# A nanobody against the CBM6 domain of beta-agarase AgaO

A loop tryptophan was the landmark of this site on the CBM6 domain of beta-agarase AgaO from Microbulbifer thermotolerans. The starting nanobody was modelled against that loop and its surroundings.

Target sequence: YRLEAEDFTNVGGTYNDGQPQKISVYTVNGITAINYVNKGDYAEYTLSVPQAGQYDLTYFAGTAIDGARIDFQVNNNGSWQTLARTDVPNAGWDNFQPLPAGSIHLSSGSQQIRLFGGGDHDWQWNLDKMELA

Starting nanobody: QLQLVETGGGLVKPGGSLRLSCVVSGFTISDYEMAWVRQAPGKELEWVSSIVGKTGYAYYEDSVKGRFTISTDNAKNTLYLQMSSLKPEDTAVYYCARTKPGGGEYDYWGQGTQVTVSS

This is the structural model for those sequences.
Amino acid sequence: YRLEAEDFTNVGGTYNDGQPQKISVYTVNGITAINYVNKGDYAEYTLSVPQAGQYDLTYFAGTAIDGARIDFQVNNNGSWQTLARTDVPNAGWDNFQPLPAGSIHLSSGSQQIRLFGGGDHDWQWNLDKMELA
Amino acid sequence: QLQLVETGGGLVKPGGSLRLSCVVSGFTISDYEMAWVRQAPGKELEWVSSIVGKTGYAYYEDSVKGRFTISTDNAKNTLYLQMSSLKPEDTAVYYCARTKPGGGEYDYWGQGTQVTVSS
């Protein structure tokens, strides 16, 4: 199961009012990704989970700062629960190398999730896509 | 106030080597991601290579992998591009640039240095 970062259903957070910049879709070196994820910002997605169970999560993410972290969150009855926290290596903003993020449990059906800029730096990460297997 | 100055370009035969230098003043390169970008005659700008100044992580456009090496000397605040096995299609003006936070753009550029690969 693959989800492109640009297929978000909503974006939000502290800086997503356009000051200094909001989460945006961009293309670099033939890759479409999102950028301008700042601390406290998020992109939301709807997942159609065919079977409840454990899924191996992999991001394709980049950053050029120390302290970037992706928090994978699921909405449970109006409350966001963090299922995984993954540090993003400081290896280039546009260097979308596979980033194993561990195994998470997902319920079947339509799941509302968000990827949250959870690290301790004003800038967080760029994201091409994520994979669940 | 911010200044990036490229040197080391020139005329070289196919198969030859050059080392480009970019001396930076006004900011510390180890705090930023830096890049080399080139423009061949009549063509659009083409990203060549980038390096994260703090970690030394480097990555390359496919056509230069194994031939070019990007590096920094943080004590001299200088970015380098070692070019080997040069081909006529590497002929371009080469620019040193600072990657804007969030990627995809460059906020400061040097004047460029000409590299010509010809028999």
């Amino acid at each position: 199961y693959r989800l492109e970062a640009e297929d978000f259903t909503n974006v939000g957070g502290t800086y997503n009012d356009g000051q200094p910049q909001k989460i945006s879709v961009y293309t670099v070196n033939g890759i479409t990704a999102i950028n301008y994820v700042n601390k406290g910002d998020y992109a939301e997605y709807t997942l159609s989970v065919p079977q409840a169970g454990q899924y191996d999560l992999t991001y394709f993410a980049g950053t050029a700062i120390d302290g970037a972290r992706i928090d994978f969150q699921v909405n449970n009855n109006g409350s966001w629960q963090t299922l995984a926290r993954t540090d993003v290596p400081n290896a280039g903003w546009d260097n979308f190398q596979p980033l194993p993020a561990g195994s998470i449990h997902l319920s079947s059906g339509s799941q509302q999730i968000r990827l949250f800029g959870g690290g301790d730096h004003d800038w967080q990460w760029n994201l091409d896509k994520m994979e669940l297997a | 106030q911010l200044q990036l100055v490229e040197t080391g370009g020139g005329l070289v035969k196919p198969g030859g080597s050059l080392r480009l230098s970019c001396v930076v003043s006004g900011f510390t390169i180890s705090d930023y991601e830096m890049a080399w970008v080139r423009q061949a005659p009549g063509k659009e700008l083409e990203w060549v290579s980038s390096i994260v100044g703090k970690t030394g992580y480097a990555y390359y456009e496919d056509s230069v992998k194994g031939r070019f090496t990007i590096s920094t000397d943080n004590a001299k605040n200088t970015l380098y591009l070692q070019m080997s096995s040069l081909k006529p299609e590497d002929t371009a003006v080469y620019y040193c640039a600072r990657t804007k936070p969030g990627g995809g753009e460059y906020d400061y550029w040097g004047q460029g240095t000409q590299v010509t690969v010809s028999s």

Nothing here was measured: the structures were predicted, and each mutation's effect was deduced from a computed assessment of the interface. Residues are numbered sequentially along each chain, without an antibody numbering scheme.

Initially, the nanobody's CDR1 and CDR2 met the target loop from Asn90 to Asn95, home to that tryptophan, Trp93, while CDR3 reached target Asn35, Asp94, Trp123 and Asn126. All mutations were in the nanobody. Each design was built from and compared with the best so far, called the working design.

## Design 1: Thr55Trp, Tyr57Ile and Tyr59Gln

In CDR2, Thr55 had hydrogen-bonded to the backbone of target Asn90, Tyr57 had rested on target Ala91, and Tyr59 had covered target Gly92, Asp94 and Asn95. Replacing all three was predicted to impair binding severely. No reliable pose emerged, and the loss could not be assigned to one mutation.

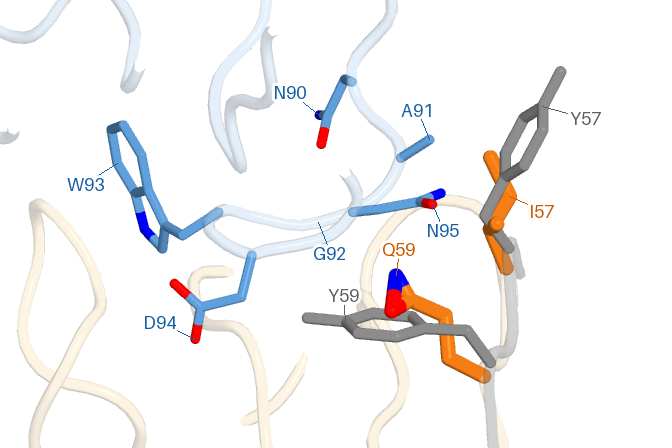
Tyr59Gln and Tyr57Ile are shown with target Asn90 through Asn95, with old side chains gray, new ones orange and target residues blue. Each close-up shows one of several predicted models, with close polar atoms joined by dashes; some don't hold up in repeat predictions, and the text doesn't count them.

## Design 2: Pro101Val

Pro101 in CDR3 had leaned against target Trp123. Valine left predicted binding about the same and was not kept. It met the same tryptophan, suggesting that either compact, nonpolar side chain suited the indole ring.

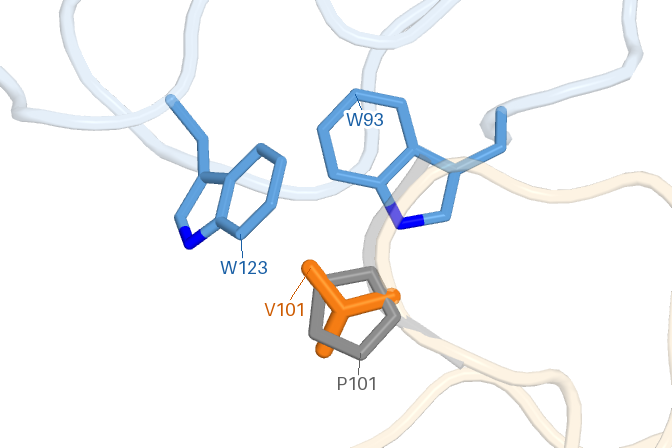
Pro101Val is shown with target Trp93 and Trp123.

## Design 3: Gly103Val and Glu105Ile

In CDR3, Gly103 had brushed target Tyr26, Asn35, Trp93, Asp94 and Asn126, while Glu105 had grazed target Tyr36. The predicted effect was strongly negative. The nanobody could not be placed with confidence; valine may have crowded the glycine's surroundings, although this design did not separate the mutations.

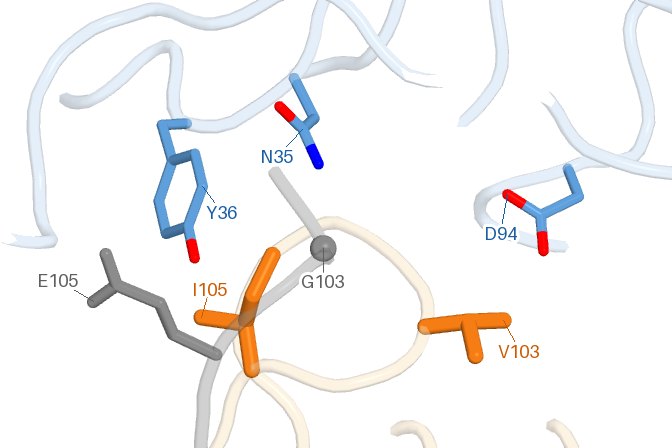
Gly103Val and Glu105Ile appear with target Asn35, Tyr36 and Asp94, the old binder overlaid on the new pose.

## Design 4: Glu105Asp

This mutation shortened the acidic side chain that had skimmed target Tyr36. Its predicted effect was neutral, and the working design stood. Asp105 made no lasting target contact. Nanobody Glu33 gained contacts with target Ala64 and Trp93, and nanobody Val52 with target Asn90, without evident benefit.

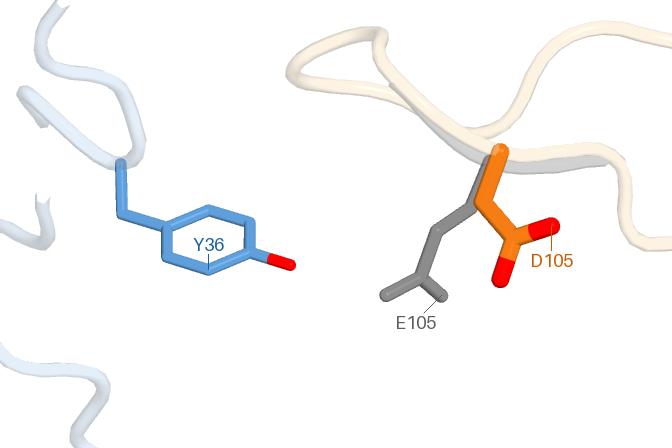
Glu105Asp is shown with target Tyr36.

## Design 5: Thr55Met, Tyr59Ser and Gly104His

Thr55 and Tyr59 had met opposite ends of the target's Trp93 loop, and the backbone of CDR3's Gly104 had hydrogen-bonded to target Asp94. Together, the replacements were predicted to impair binding greatly, leaving the pose uncertain. A lost hydroxyl, a lost aromatic ring or added bulk could each have contributed.

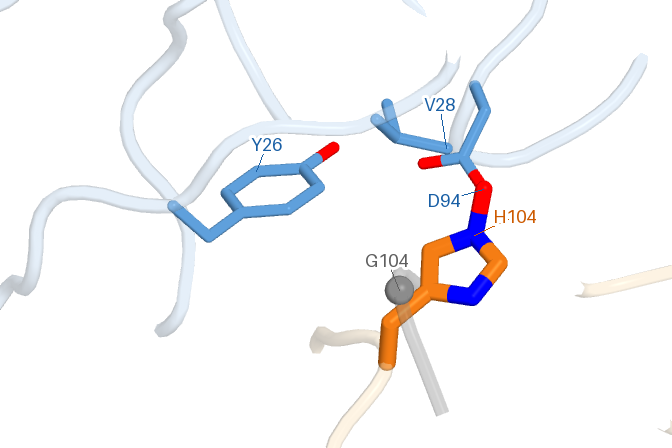
Gly104His is shown with target Tyr26, Val28 and Asp94.

## Design 6: Glu33Ser

Glu33 in CDR1 had lain against target Gly92 and hydrogen-bonded to the backbone of target Trp93. Serine had a large negative predicted effect, and no dependable pose remained. Its side chain was probably too short to make that backbone bond.

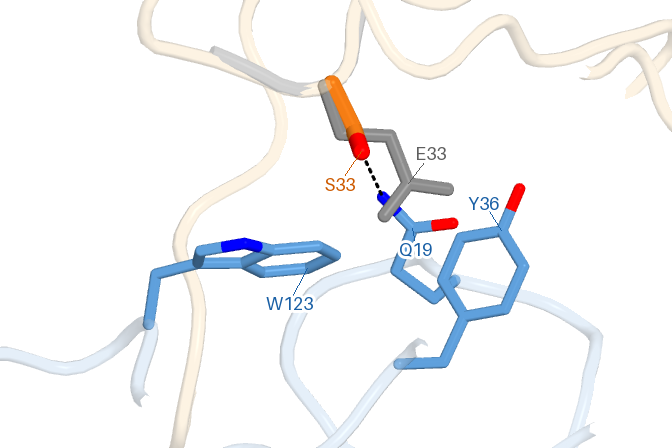
Glu33Ser appears with target Gln19, Tyr36 and Trp123, the old binder overlaid on the new pose.

## Design 7: Ala58Thr and Gly102Pro

Ala58 in CDR2 had made no consistent target contact, while the backbone of Gly102 in CDR3 had hydrogen-bonded to target Asn35 and Asn126. The pair was predicted to improve binding, and this became the working design.

Pro102 kept the bond to target Asn126, lost the other, and nestled against target Asn35, Tyr36, Trp93 and Trp123. Its neighbour Pro101 also reached target Trp93. Proline fits well against aromatic rings and restricts the backbone, which plausibly explained the gain. Thr58 stayed off the interface, but an indirect contribution could not be excluded.

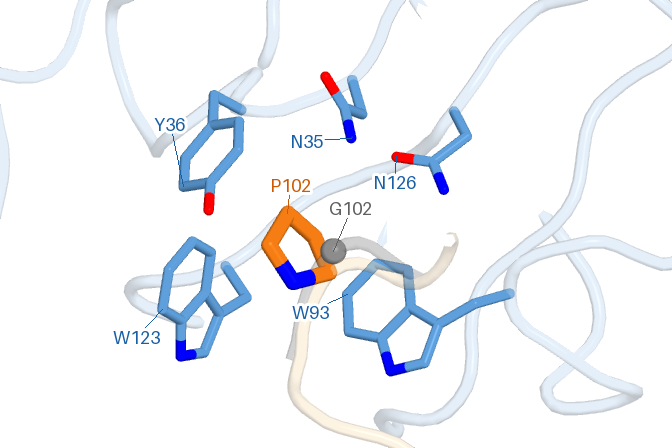
Gly102Pro is shown with target Asn35, Tyr36, Trp93, Trp123 and Asn126.

## Design 8: Thr99Ile, Lys100Pro and Glu105Asp

In the working design's CDR3, Thr99 had lightly touched target Trp93, and neither Lys100 nor Glu105 had engaged the target consistently. The predicted effect was positive, and all three mutations were carried forward.

Ile99 and Pro100 only grazed target Trp93, and Asp105 remained disengaged, so contacts did not explain the gain. The combination may have steadied CDR3's shape.

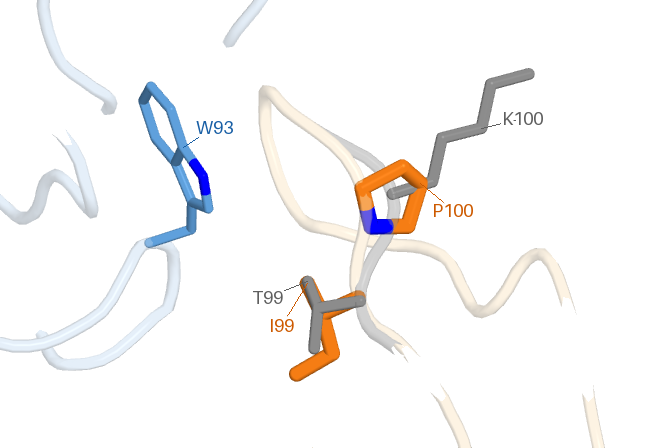
Thr99Ile and Lys100Pro are shown with target Trp93.

## Design 9: Glu33Ser and Tyr57Phe

Glu33 had by now contacted target Ala64 as well as Gly92 and the Trp93 backbone; Tyr57 had stayed on target Ala91. These mutations were predicted to impair binding sharply.

Ser33 lost the hydrogen bond and merely brushed target Ala64 and Trp93. Phe57 still met target Ala91, and the backbone of nanobody Gly103 gained a bond to target Asn35. Given design 6, losing the glutamate was the likelier cause.

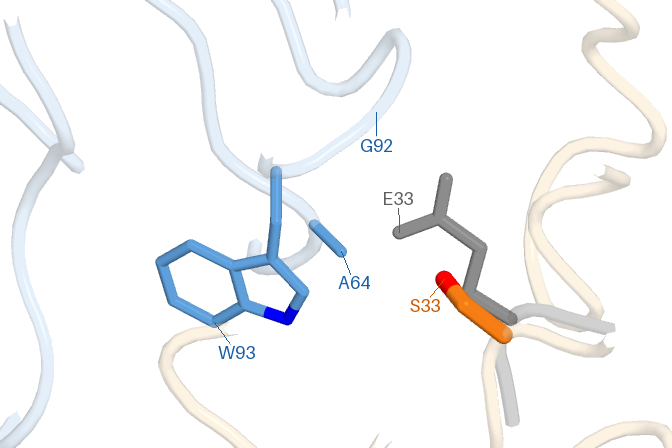
Glu33Ser is shown with target Ala64, Gly92 and Trp93.

## Design 10: Gly103Asp

Gly103 had made glancing contact with target Asn35, Trp93, Asp94 and Asn126. With aspartate, the predicted effect was heavily negative and the pose unresolved. As with valine earlier, there may have been no room for a side chain; repulsion from target Asp94 could have added to the cost.

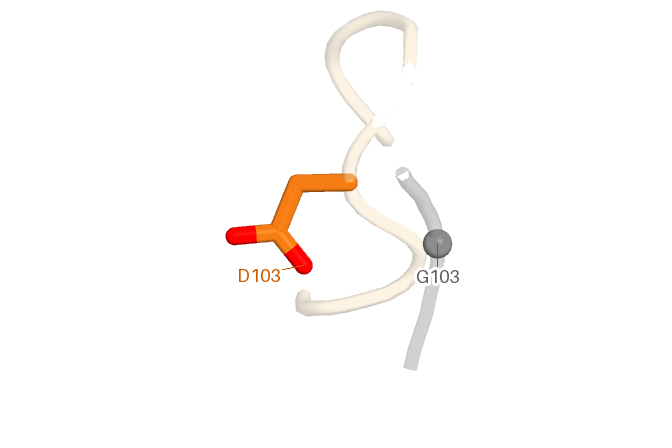
Gly103Asp appears with the old binder overlaid on the new pose and no target residue near enough to draw.

## Design 11: Tyr57Met

Tyr57 had sat against target Ala91. Predicted binding hardly changed with methionine, which was not adopted. Met57 preserved the contact, and nanobody Tyr59 gained a hydrogen bond to the backbone of target Asp94. The alanine's small nonpolar surface apparently did not require an aromatic partner.

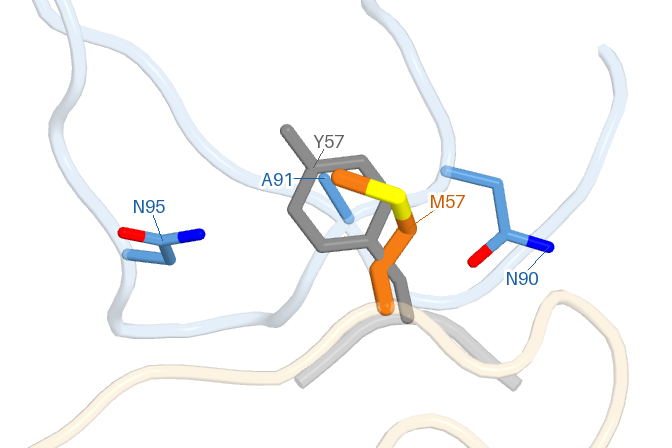
Tyr57Met is shown with target Asn90, Ala91 and Asn95.

## Design 12: Thr55Tyr

Thr55 had pressed against target Asn90 and hydrogen-bonded to its backbone. Tyrosine was predicted to impair binding.

Tyr55 contacted target Asn90 and Asp66, but its hydrogen bond went to the latter. Elsewhere, nanobody Val52 reached target Asn90, and nanobody Tyr59 bonded to the target's Asp94 backbone. These additions seemingly did not repay the loss of threonine's fit and backbone bond.

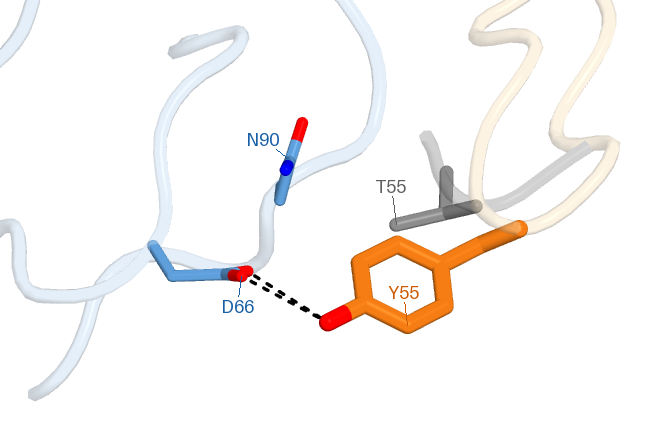
Thr55Tyr is shown with target Asp66 and Asn90.

## Design 13: Val52Phe

Val52 in CDR2 had abutted target Ala91. A large negative effect was predicted for phenylalanine, with no trustworthy pose. The ring was probably too bulky to sit so close to the target loop.

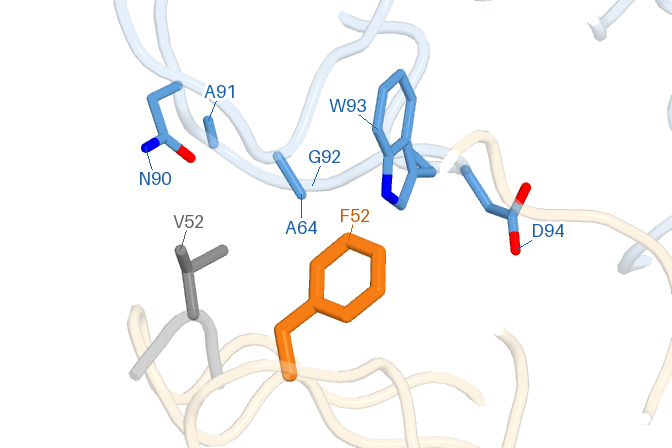
Val52Phe is shown with target Ala64 and Asn90 through Asp94.

## Design 14: Thr55Val

Valine kept Thr55's branched shape but put a methyl in place of its hydroxyl, at the position hydrogen-bonded to the target's Asn90 backbone. The swap was predicted to impair binding severely, and the nanobody's placement became uncertain. With size nearly unchanged, this pointed to the hydrogen bond as the important feature.

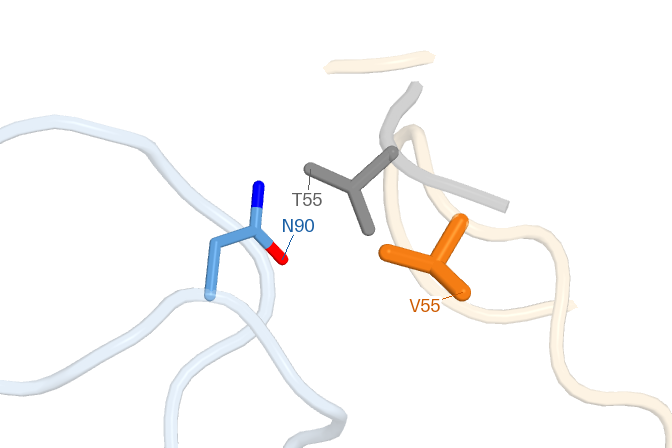
Thr55Val is shown with target Asn90.

## Design 15: Thr55Asn, Tyr59His and Gly103Tyr

Thr55 had bonded to target Asn90, Tyr59 had spanned target Gly92, Asp94 and Asn95, and Gly103 had skirted target Trp93 and nearby residues. The predicted effect was strongly negative, with no credible pose. Crowding at nanobody position 103 would fit earlier designs, but any of the three could have contributed.

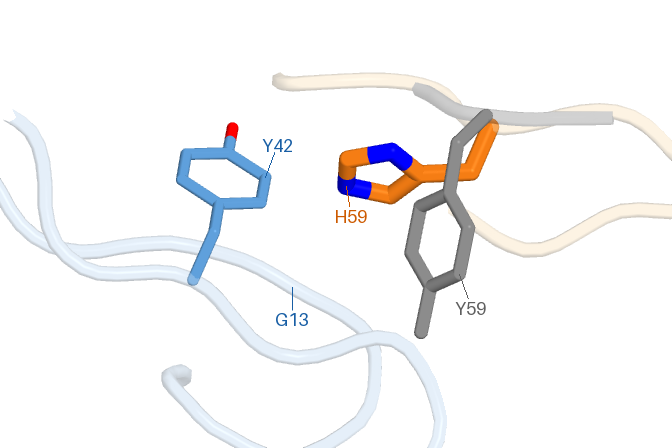
Tyr59His appears with target Gly13 and Tyr42, the old binder overlaid on the new pose.

## Design 16: Gly53Ala

Gly53 in CDR2 had lacked any persistent target contact. Alanine was predicted to improve binding slightly and was kept. Ala53 also stayed off the target, but adjacent Val52 gained contact with target Asn90. The methyl may have limited CDR2's flexibility.

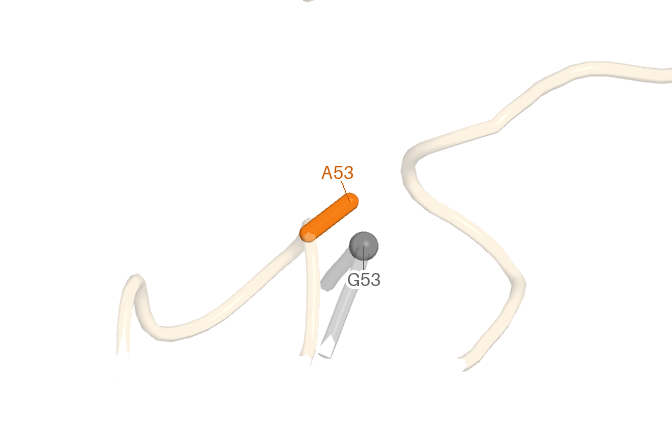
Gly53Ala is shown with no target residue near enough to draw.

## The resulting nanobody

Design 16 was the best overall, carrying Gly53Ala, Ala58Thr, Thr99Ile, Lys100Pro, Gly102Pro and Glu105Asp. Together these were predicted to improve binding greatly over the start, although confidence in the modelled interface was moderate.

Final sequence: QLQLVETGGGLVKPGGSLRLSCVVSGFTISDYEMAWVRQAPGKELEWVSSIVAKTGYTYYEDSVKGRFTISTDNAKNTLYLQMSSLKPEDTAVYYCARIPPPGGDYDYWGQGTQVTVSS

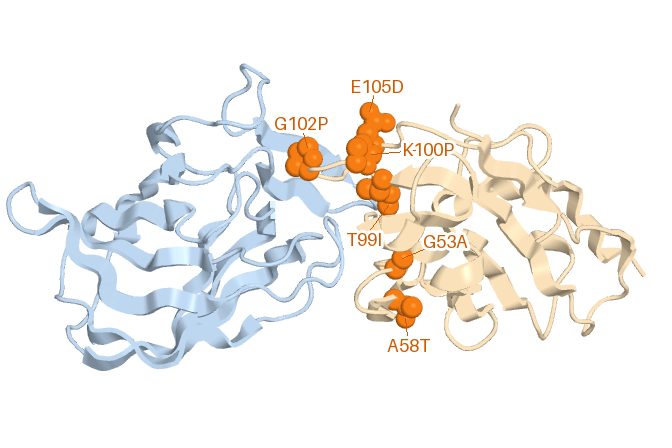
The whole final complex is shown with the target pale blue, the binder pale orange and side chains that differ from the start as orange spheres.

## What this target wanted from a binder

The predictions favored hydrogen bonds to the target loop's backbone: a long glutamate at nanobody position 33 for target Trp93, and a compact, hydroxyl-bearing threonine at 55 for target Asn90. Against target Ala91, they favored a small valine at nanobody position 52 and accepted tyrosine or methionine at 57. Nanobody Tyr59 covered the loop's far end but was never changed alone. The salt bridge from nanobody Lys54 to target Asp66 and the contact of framework Trp47 with target Asn29 went untested.

In CDR3, the favored arrangement set compact nonpolar residues against the target's aromatics: proline or valine at 101, and proline at 102, which was tested only alongside Ala58Thr. Glycine remained at 103 and at 104, whose backbone bonded to target Asp94. The predictions argued against shortening nanobody Glu33, replacing Thr55, putting a bulky ring at 52 or adding a side chain at 103.